# Side-chain choices in a minibinder for a truncated hemoglobin

A surface that mixes charged side chains with nonpolar patches poses a chemical problem: a binder must cover the greasy parts while compensating any polar groups it takes away from water. Here that surface belongs to a group II truncated hemoglobin from Gammaproteobacteria, and the binder is a helical protein of 79 residues. All structures are modeled, so every effect on binding is a prediction, not a measurement.

Target sequence: MKESTKLLYGDGDTTYRALGEEQGIRQLVDHFYDLMSSDPTYQTIWHWHVEDRETMRDKLAVFLSGWTGGPRLYKSKYGAIGIPRVHAHLKVGSAERDQWLQCMRGALVRNEYPAELVEYMIRQLSIPAERVRQTCEKIHGENS

Starting binder: NFEGLSEDEEIALRYMLRVVDFWGDSEDDVWESGGQISGALEGFSKKSQRSLERKLMKNKSLSKSQKRKLKKQFDFFFN

This is the structural model for those sequences.
Amino acid sequence: MKESTKLLYGDGDTTYRALGEEQGIRQLVDHFYDLMSSDPTYQTIWHWHVEDRETMRDKLAVFLSGWTGGPRLYKSKYGAIGIPRVHAHLKVGSAERDQWLQCMRGALVRNEYPAELVEYMIRQLSIPAERVRQTCEKIHGENS
Amino acid sequence: NFEGLSEDEEIALRYMLRVVDFWGDSEDDVWESGGQISGALEGFSKKSQRSLERKLMKNKSLSKSQKRKLKKQFDFFFN
Repeated sequence: MKESTKLLYGDGDTTYRALGEEQGIRQLVDHFYDLMSSDPTYQTIWHWHVEDRETMRDKLAVFLSGWTGGPRLYKSKYGAIGIPRVHAHLKVGSAERDQWLQCMRGALVRNEYPAELVEYMIRQLSIPAERVRQTCEKIHGENS
Repeated sequence: NFEGLSEDEEIALRYMLRVVDFWGDSEDDVWESGGQISGALEGFSKKSQRSLERKLMKNKSLSKSQKRKLKKQFDFFFN
């Protein structure tokens, strides 16, 4: 009672729990793709998605689960994650990286997370997003 | 207890070791576990993270395997 525990999103499954565990993450992913598919801002990145609706949403949900310290489900369901390789055929530049992160921010806000958690999630997801951009740049070179 | 580390550095190391002791060192392992590593380093400046990396690579209590895995994670976030 007397001692307070500092909330550290990087501690174990703290972020996963703060997002509302599996149910909260799936709601987040639903908002993310609903927004991406409906807002013209995201038209370019939306058209990259060739898998069926359920598979796209499940893949992102299980990725976010592992990323945030929750259950590690991606490998058992889908095999090697291969994030840079699976994006290698796409021309991901800074604009597309930023649009992806902007769409995720919108989804986080729609899921009514506290501002501190929203900003934490965007900081953390910027890491894999930038790595995808760098990989695509190496493969395709700068188009503009 | 890891000699030569501040309290915050020791806490971060403990979180990172839980991750790298469980995961391998393949590219896929780094990608799948990277959010937990970057989360453990939240609040550290880039300079503090590099200082911590240098301390860990010289630490005699860490195994060679642990150092290799930690090095790959630090490279993911700094290079």

The binder's helix 2 supplies most of the starting contacts, with help from helices 1 and 4. Each trial is compared with the incumbent, the best design so far. Target residues are labeled as such, and all others are the binder's.

## Trial 1: G34A/G35Y/F77V

In helix 2, G34 and G35 graze target W67, with G35 also near target Q124. In helix 4, F77 rests on target I127.

The variant is predicted to bind worse and has no reliable pose. Tyrosine may need more room than position 35 offers, though the other changes could contribute. The starting design remains the incumbent.

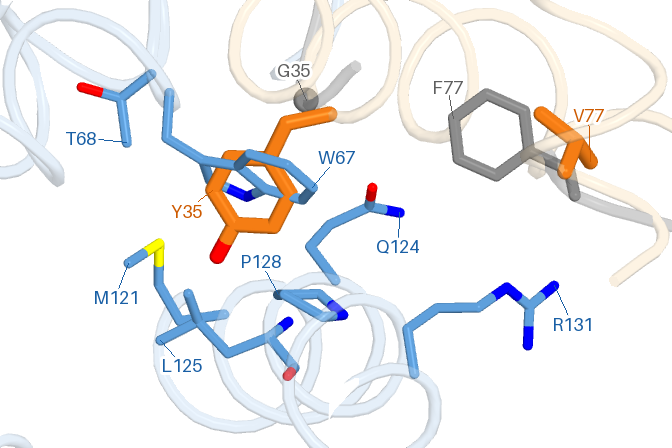
G35Y and F77V overlaid on the incumbent's pose near target W67, Q124 and R131, with old side chains gray, new ones orange and target residues blue. In every panel, a dashed line is a polar contact in that particular model; the text follows the consensus of the predictions, so the two can differ.

## Trial 2: Y15D/D28E/A40E

Y15 in helix 1 hydrogen-bonds to target D11. In helix 2, D28 lies against target A80 and I81 and bonds to the target G82 backbone, while A40 skims target G10.

Predicted binding is worse, and the binder's placement is uncertain. Repulsion between D15 and target D11 is one possible cause.

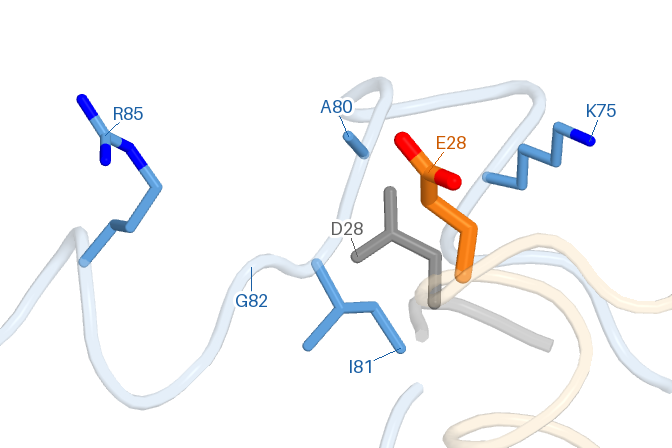
D28E beside target A80, I81 and G82.

## Trial 3: G35I/G39L/N79Y

All three original residues make only light contact: G35 with target W67 and Q124, G39 with target G10, Y120 and Q124, and the terminal N79 with target R131.

This combination is predicted to bind far worse, with no convincing complex. The glycines may let helix 2 approach more closely than branched side chains allow.

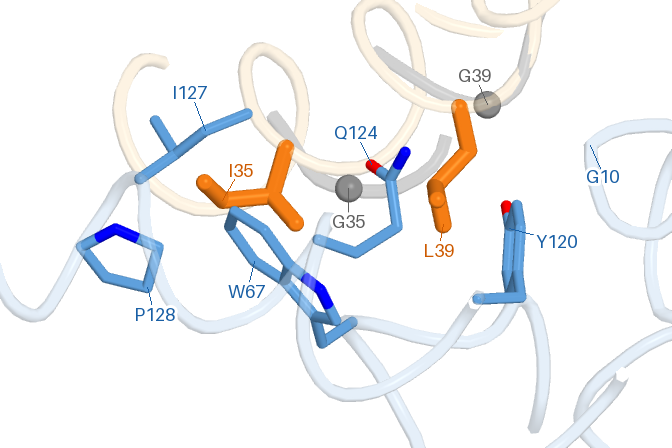
G39L and G35I overlaid on the incumbent's pose near target W67, Y120 and Q124.

## Trial 4: D28V/E32Y/G35T

Along helix 2, D28 meets the target's A80 to G82 loop, E32 leans on target I81, and G35 sits near target W67.

The prediction is for far worse binding, without a dependable pose. Losing the acidic groups or crowding position 35 could each be responsible.

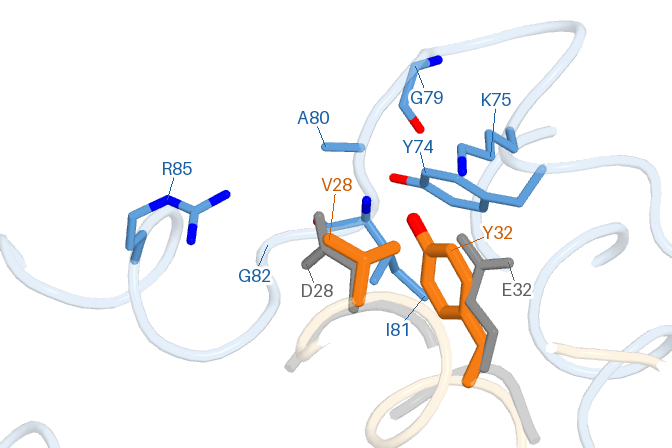
E32Y and D28V overlaid on the incumbent's pose near target Y74, A80 and I81.

## Trial 5: E32V

Here E32, which rests against target I81, changes alone.

The valine variant is predicted to bind far worse and cannot be placed reliably. Glutamate's reach or charge probably matters, and valine also favors helices less.

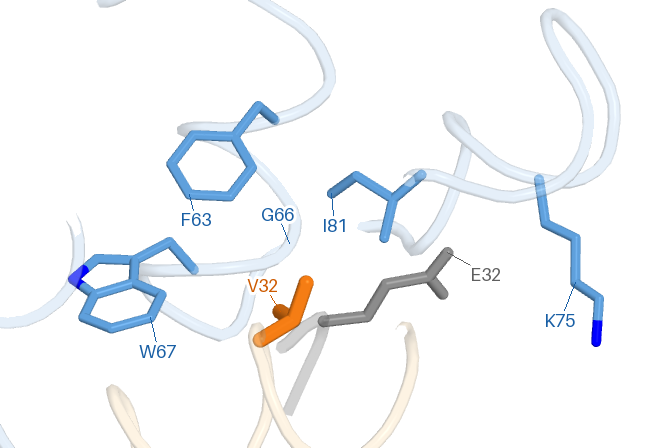
E32V overlaid on the incumbent's pose near target F63, K75 and I81.

## Trial 6: D29A/A40S/E42H

D29 and A40 brush target K75 and G10, respectively. E42, late in helix 2, lies on target Y120, forms a salt bridge with target R123 and hydrogen-bonds to target Q124.

Binding is predicted to be far worse, with no clear pose. Histidine may replace glutamate's interactions poorly, but its effect is not isolated.

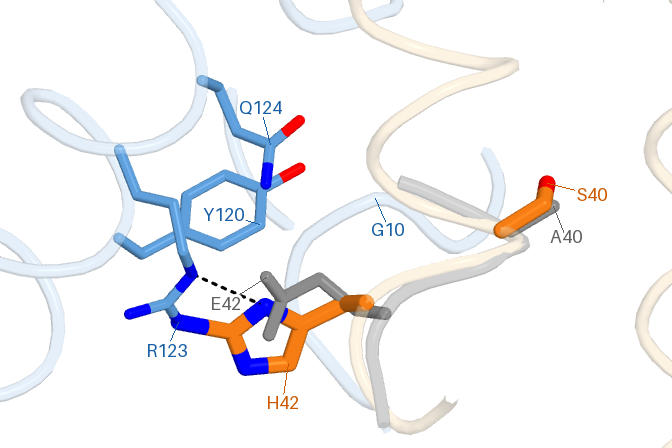
E42H and A40S with target G10, Y120, R123 and Q124.

## Trial 7: R18L

R18 in helix 1 makes only marginal contact with target D11.

With leucine there, the design is predicted to bind far worse and loses its defined placement. So faint a contact hardly explains this, although attraction between opposite charges can act at a distance.

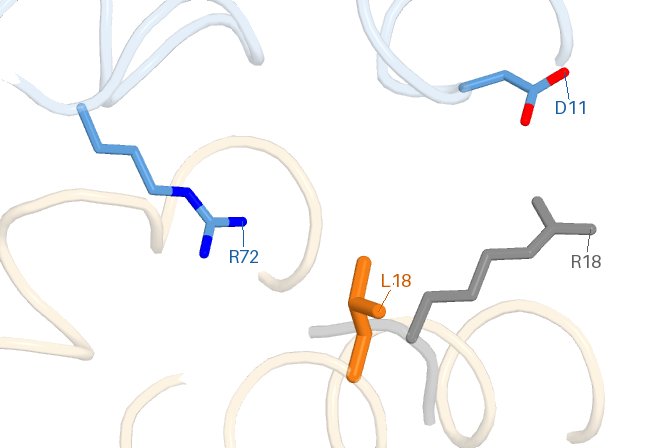
R18L near target D11 and R72.

## Trial 8: E42P

Proline replaces the glutamate that engages target Y120, R123 and Q124.

Far worse binding is predicted, and no trustworthy pose emerges. Proline lacks the backbone NH that a helix uses for hydrogen bonding, so it may distort helix 2 as well as remove contacts.

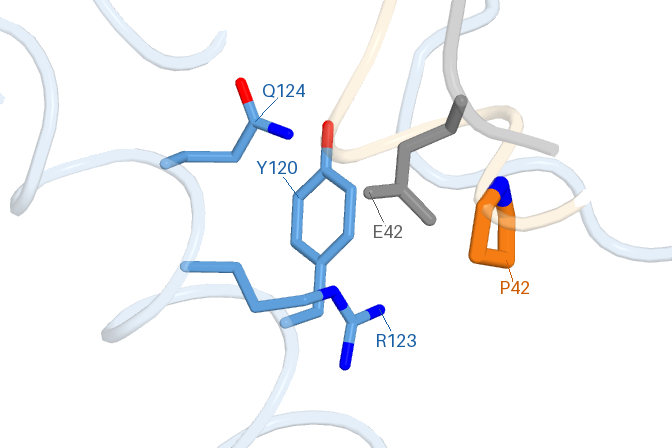
E42P overlaid on the incumbent's pose beside target Y120, R123 and Q124.

## Trial 9: Y15F/D28M/W31L

Y15 hydrogen-bonds to target D11, and D28 to the target G82 backbone. W31 in helix 2 nestles among target I83, P84, P128 and R131.

This variant is predicted to bind far worse, with its position unresolved. The changes remove polar groups and shrink a broad aromatic surface, and either loss could matter.

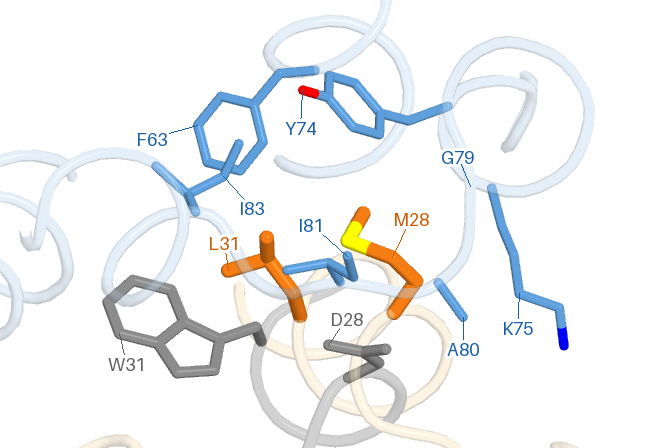
W31L and D28M near target F63, A80, I81 and I83.

## Trial 10: Y15F/D28K/E32Y

Y15 faces target D11, while D28 and E32 both touch target I81.

Again the design is predicted to bind far worse and lacks a credible pose. A less negative helix 2 may be a poorer match for nearby target R72, K75 and R85.

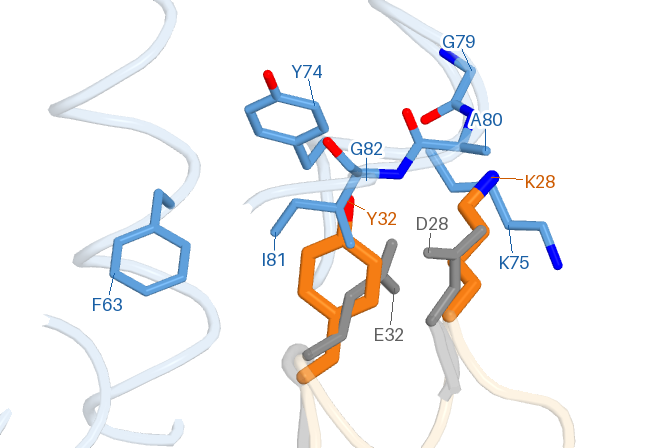
E32Y and D28K overlaid on the incumbent's pose near target Y74, K75 and I81.

## Trial 11: Y15R

Y15, which both rests against target D11 and hydrogen-bonds to it, changes alone.

The arginine variant is predicted to bind better and becomes the incumbent. R15 keeps the packing and forms a salt bridge with target D11, so charge pairing is the likely reason. Elsewhere, E32 gains contact with target R72 and the target Y74 backbone, while F22 leaves target R72 and D28 loses its bond to target G82.

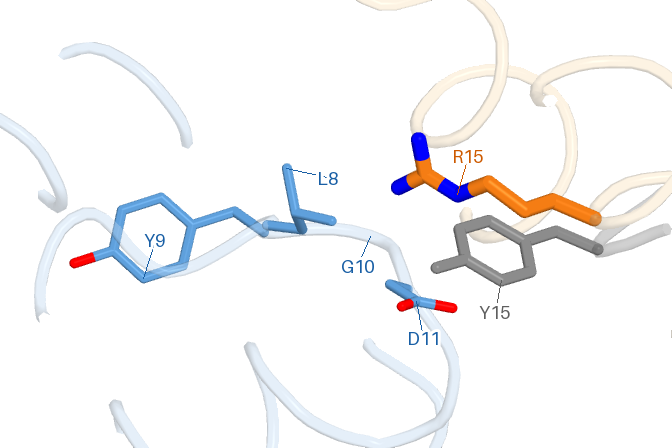
Y15R beside target L8, Y9, G10 and D11.

## Trial 12: G34S/E42Y/F76E

G34 scarcely reaches target W67, E42 engages target Y120, R123 and Q124, and F76 in helix 4 lies against target R131.

The result is predicted to bind far better, and all three changes carry forward. S34 hydrogen-bonds to target W67, Y42 packs against target Y120 and R123, and E76 makes a salt bridge and a backbone hydrogen bond with target R131. These gains apparently outweigh losses such as E42's salt bridge, but no single change can take the credit.

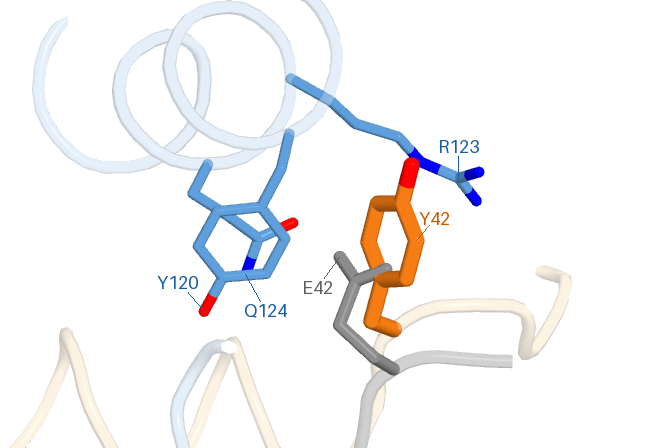
E42Y with target Y120, R123 and Q124.

## Trial 13: D28G/W31Y/E32Y

In the incumbent, D28 bonds to the target I81 backbone, W31 sits among target I83, P84, P128 and R131, and E32 touches target R72 and I81.

Predicted binding is far worse, with no settled pose. Tyrosine may not fill tryptophan's place, although losing E32 was costly even alone in trial 5.

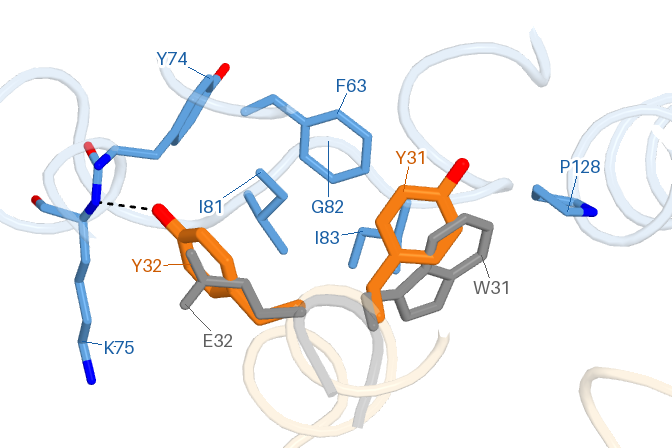
E32Y and W31Y near target Y74, I81, I83 and P128.

## Trial 14: S33D

S33 in helix 2 hydrogen-bonds to target R72.

The aspartate variant is predicted to bind far worse. Yet D33 forms a salt bridge with target R72, and Y42 gains contact with target Q124, so the contacts do not explain the result. Stripping water from a carboxylate may cost more than the ion pair returns.

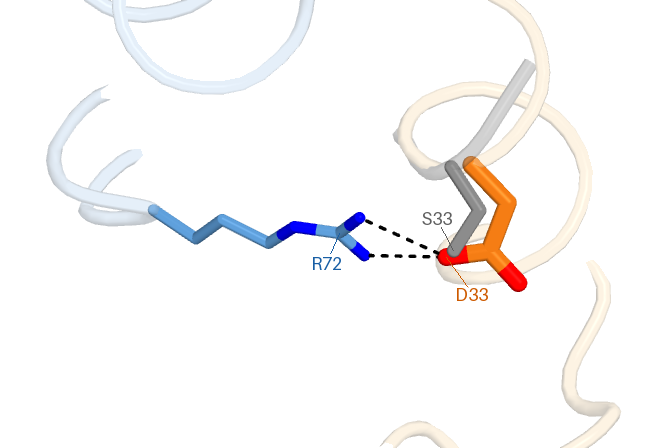
S33D beside target R72.

## Trial 15: G39F

G39 lies just within reach of target Y9, G10, Y120 and Q124.

With phenylalanine, the binder is predicted to bind far worse and has no reliable placement. Together with trial 3, this suggests that the gap is too narrow for a large side chain.

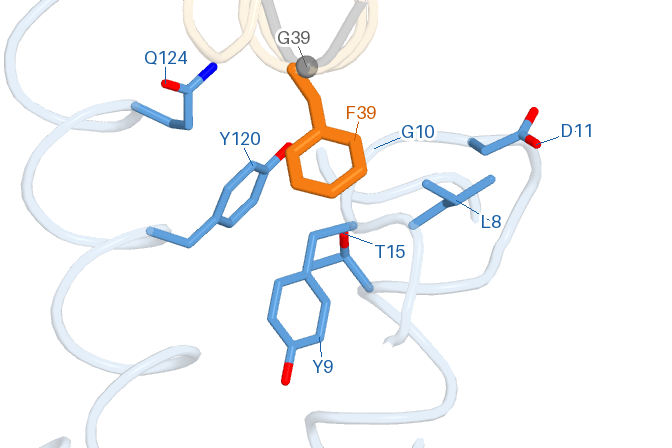
G39F overlaid on the incumbent's pose near target Y9, G10, Y120 and Q124.

## Trial 16: E27N/S38Q/F78L

In helix 2, E27 pairs with target R85 and S38 hydrogen-bonds to target Q124. F78 in helix 4 touches target I127.

The variant is predicted to bind about as well, so the incumbent stays. N27 bonds to the target I83 backbone, Q38 keeps a backbone hydrogen bond with target Q124 and reaches target I127, and L78 has no lasting contact. Gains and losses may cancel.

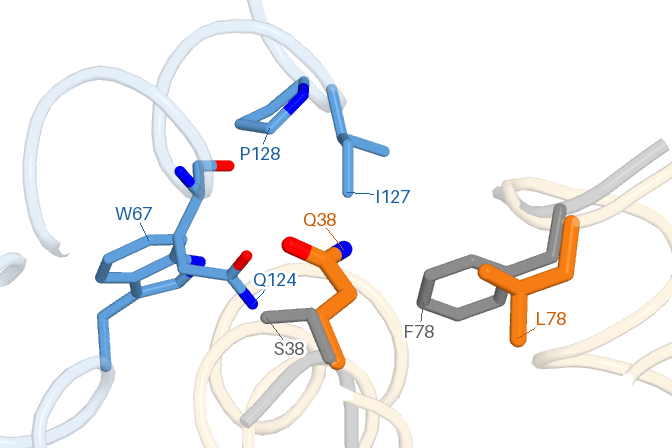
S38Q and F78L near target W67, Q124 and I127.

## Trial 17: E76F/F77I/F78L

In helix 4, E76 pairs with target R131, F77 covers target I127, P128 and R131, and F78 touches target I127.

Better binding is predicted, making this the incumbent. The restored F76 covers target I127, P128 and R131, I77 rests on target I127, and both make backbone hydrogen bonds with target R131. L78 only grazes the target, while N79 gains a backbone bond with target Q134. The repacked helix may fit better as a unit, a reminder that E76 need not have helped in trial 12.

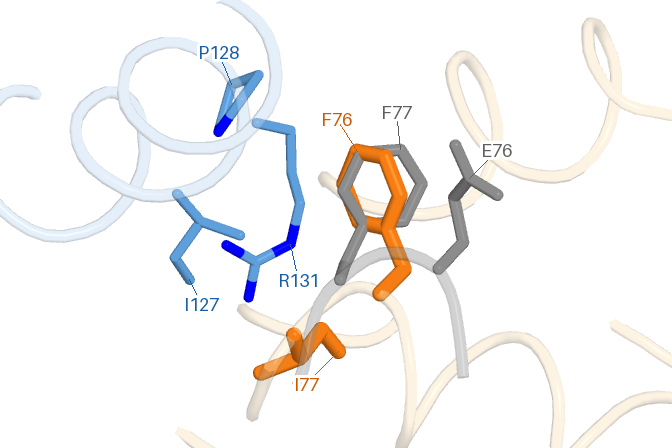
E76F and F77I with target I127, P128 and R131.

## Trial 18: R18Q/D28L/F76M

R18 now forms a salt bridge with target D11, D28 bonds to the target G82 backbone, and F76 covers target I127, P128 and R131.

This variant is predicted to bind worse and is set aside. Q18 has no persistent contact, L28 lies on target Y74, K75 and A80 without the hydrogen bond, and M76 misses target I127. E32, S33 and Q36 also lose contacts with target R72. Any of these losses could contribute.

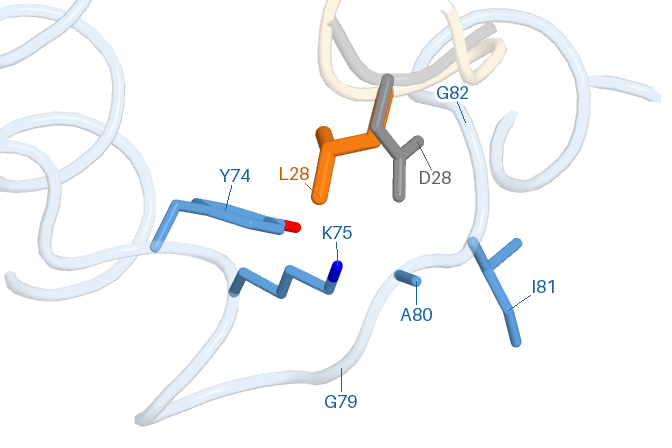
D28L near target Y74, K75, A80 and G82.

## The resulting design: Y15R/G34S/E42Y/F77I/F78L

The best design overall comes from trial 17 and is predicted to bind far better than the start, with a confidently modeled interface.

Final binder: NFEGLSEDEEIALRRMLRVVDFWGDSEDDVWESSGQISGALYGFSKKSQRSLERKLMKNKSLSKSQKRKLKKQFDFILN

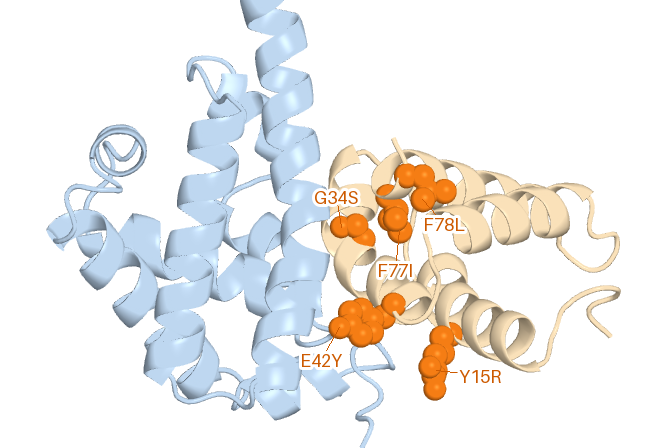
The whole final complex, with the target pale blue, the binder pale orange and side chains that differ from the start as orange spheres.

## What this target wants from a binder

The predictions favor arginine at binder positions 15 and 18, opposite target D11, and glutamate at 32 and neutral serine at 33, beside target R72. Each preference is supported by a single change.

Evidence from combined changes is less direct. It favors tryptophan at 31 against target I83, P84 and P128, aspartate at 28 for the target G82 backbone, serine at 34 for target W67, and tyrosine at 42 over target Y120 and R123. Hydrophobic side chains at 76 and 77 appear to suit the patch around target I127.

The predictions argue against bulk at 39 and probably 35, proline at 42, and aspartate at 33. They favor keeping helix 2 close to the target and judging each salt bridge in its setting, since an added ion pair can accompany either better or worse predicted binding.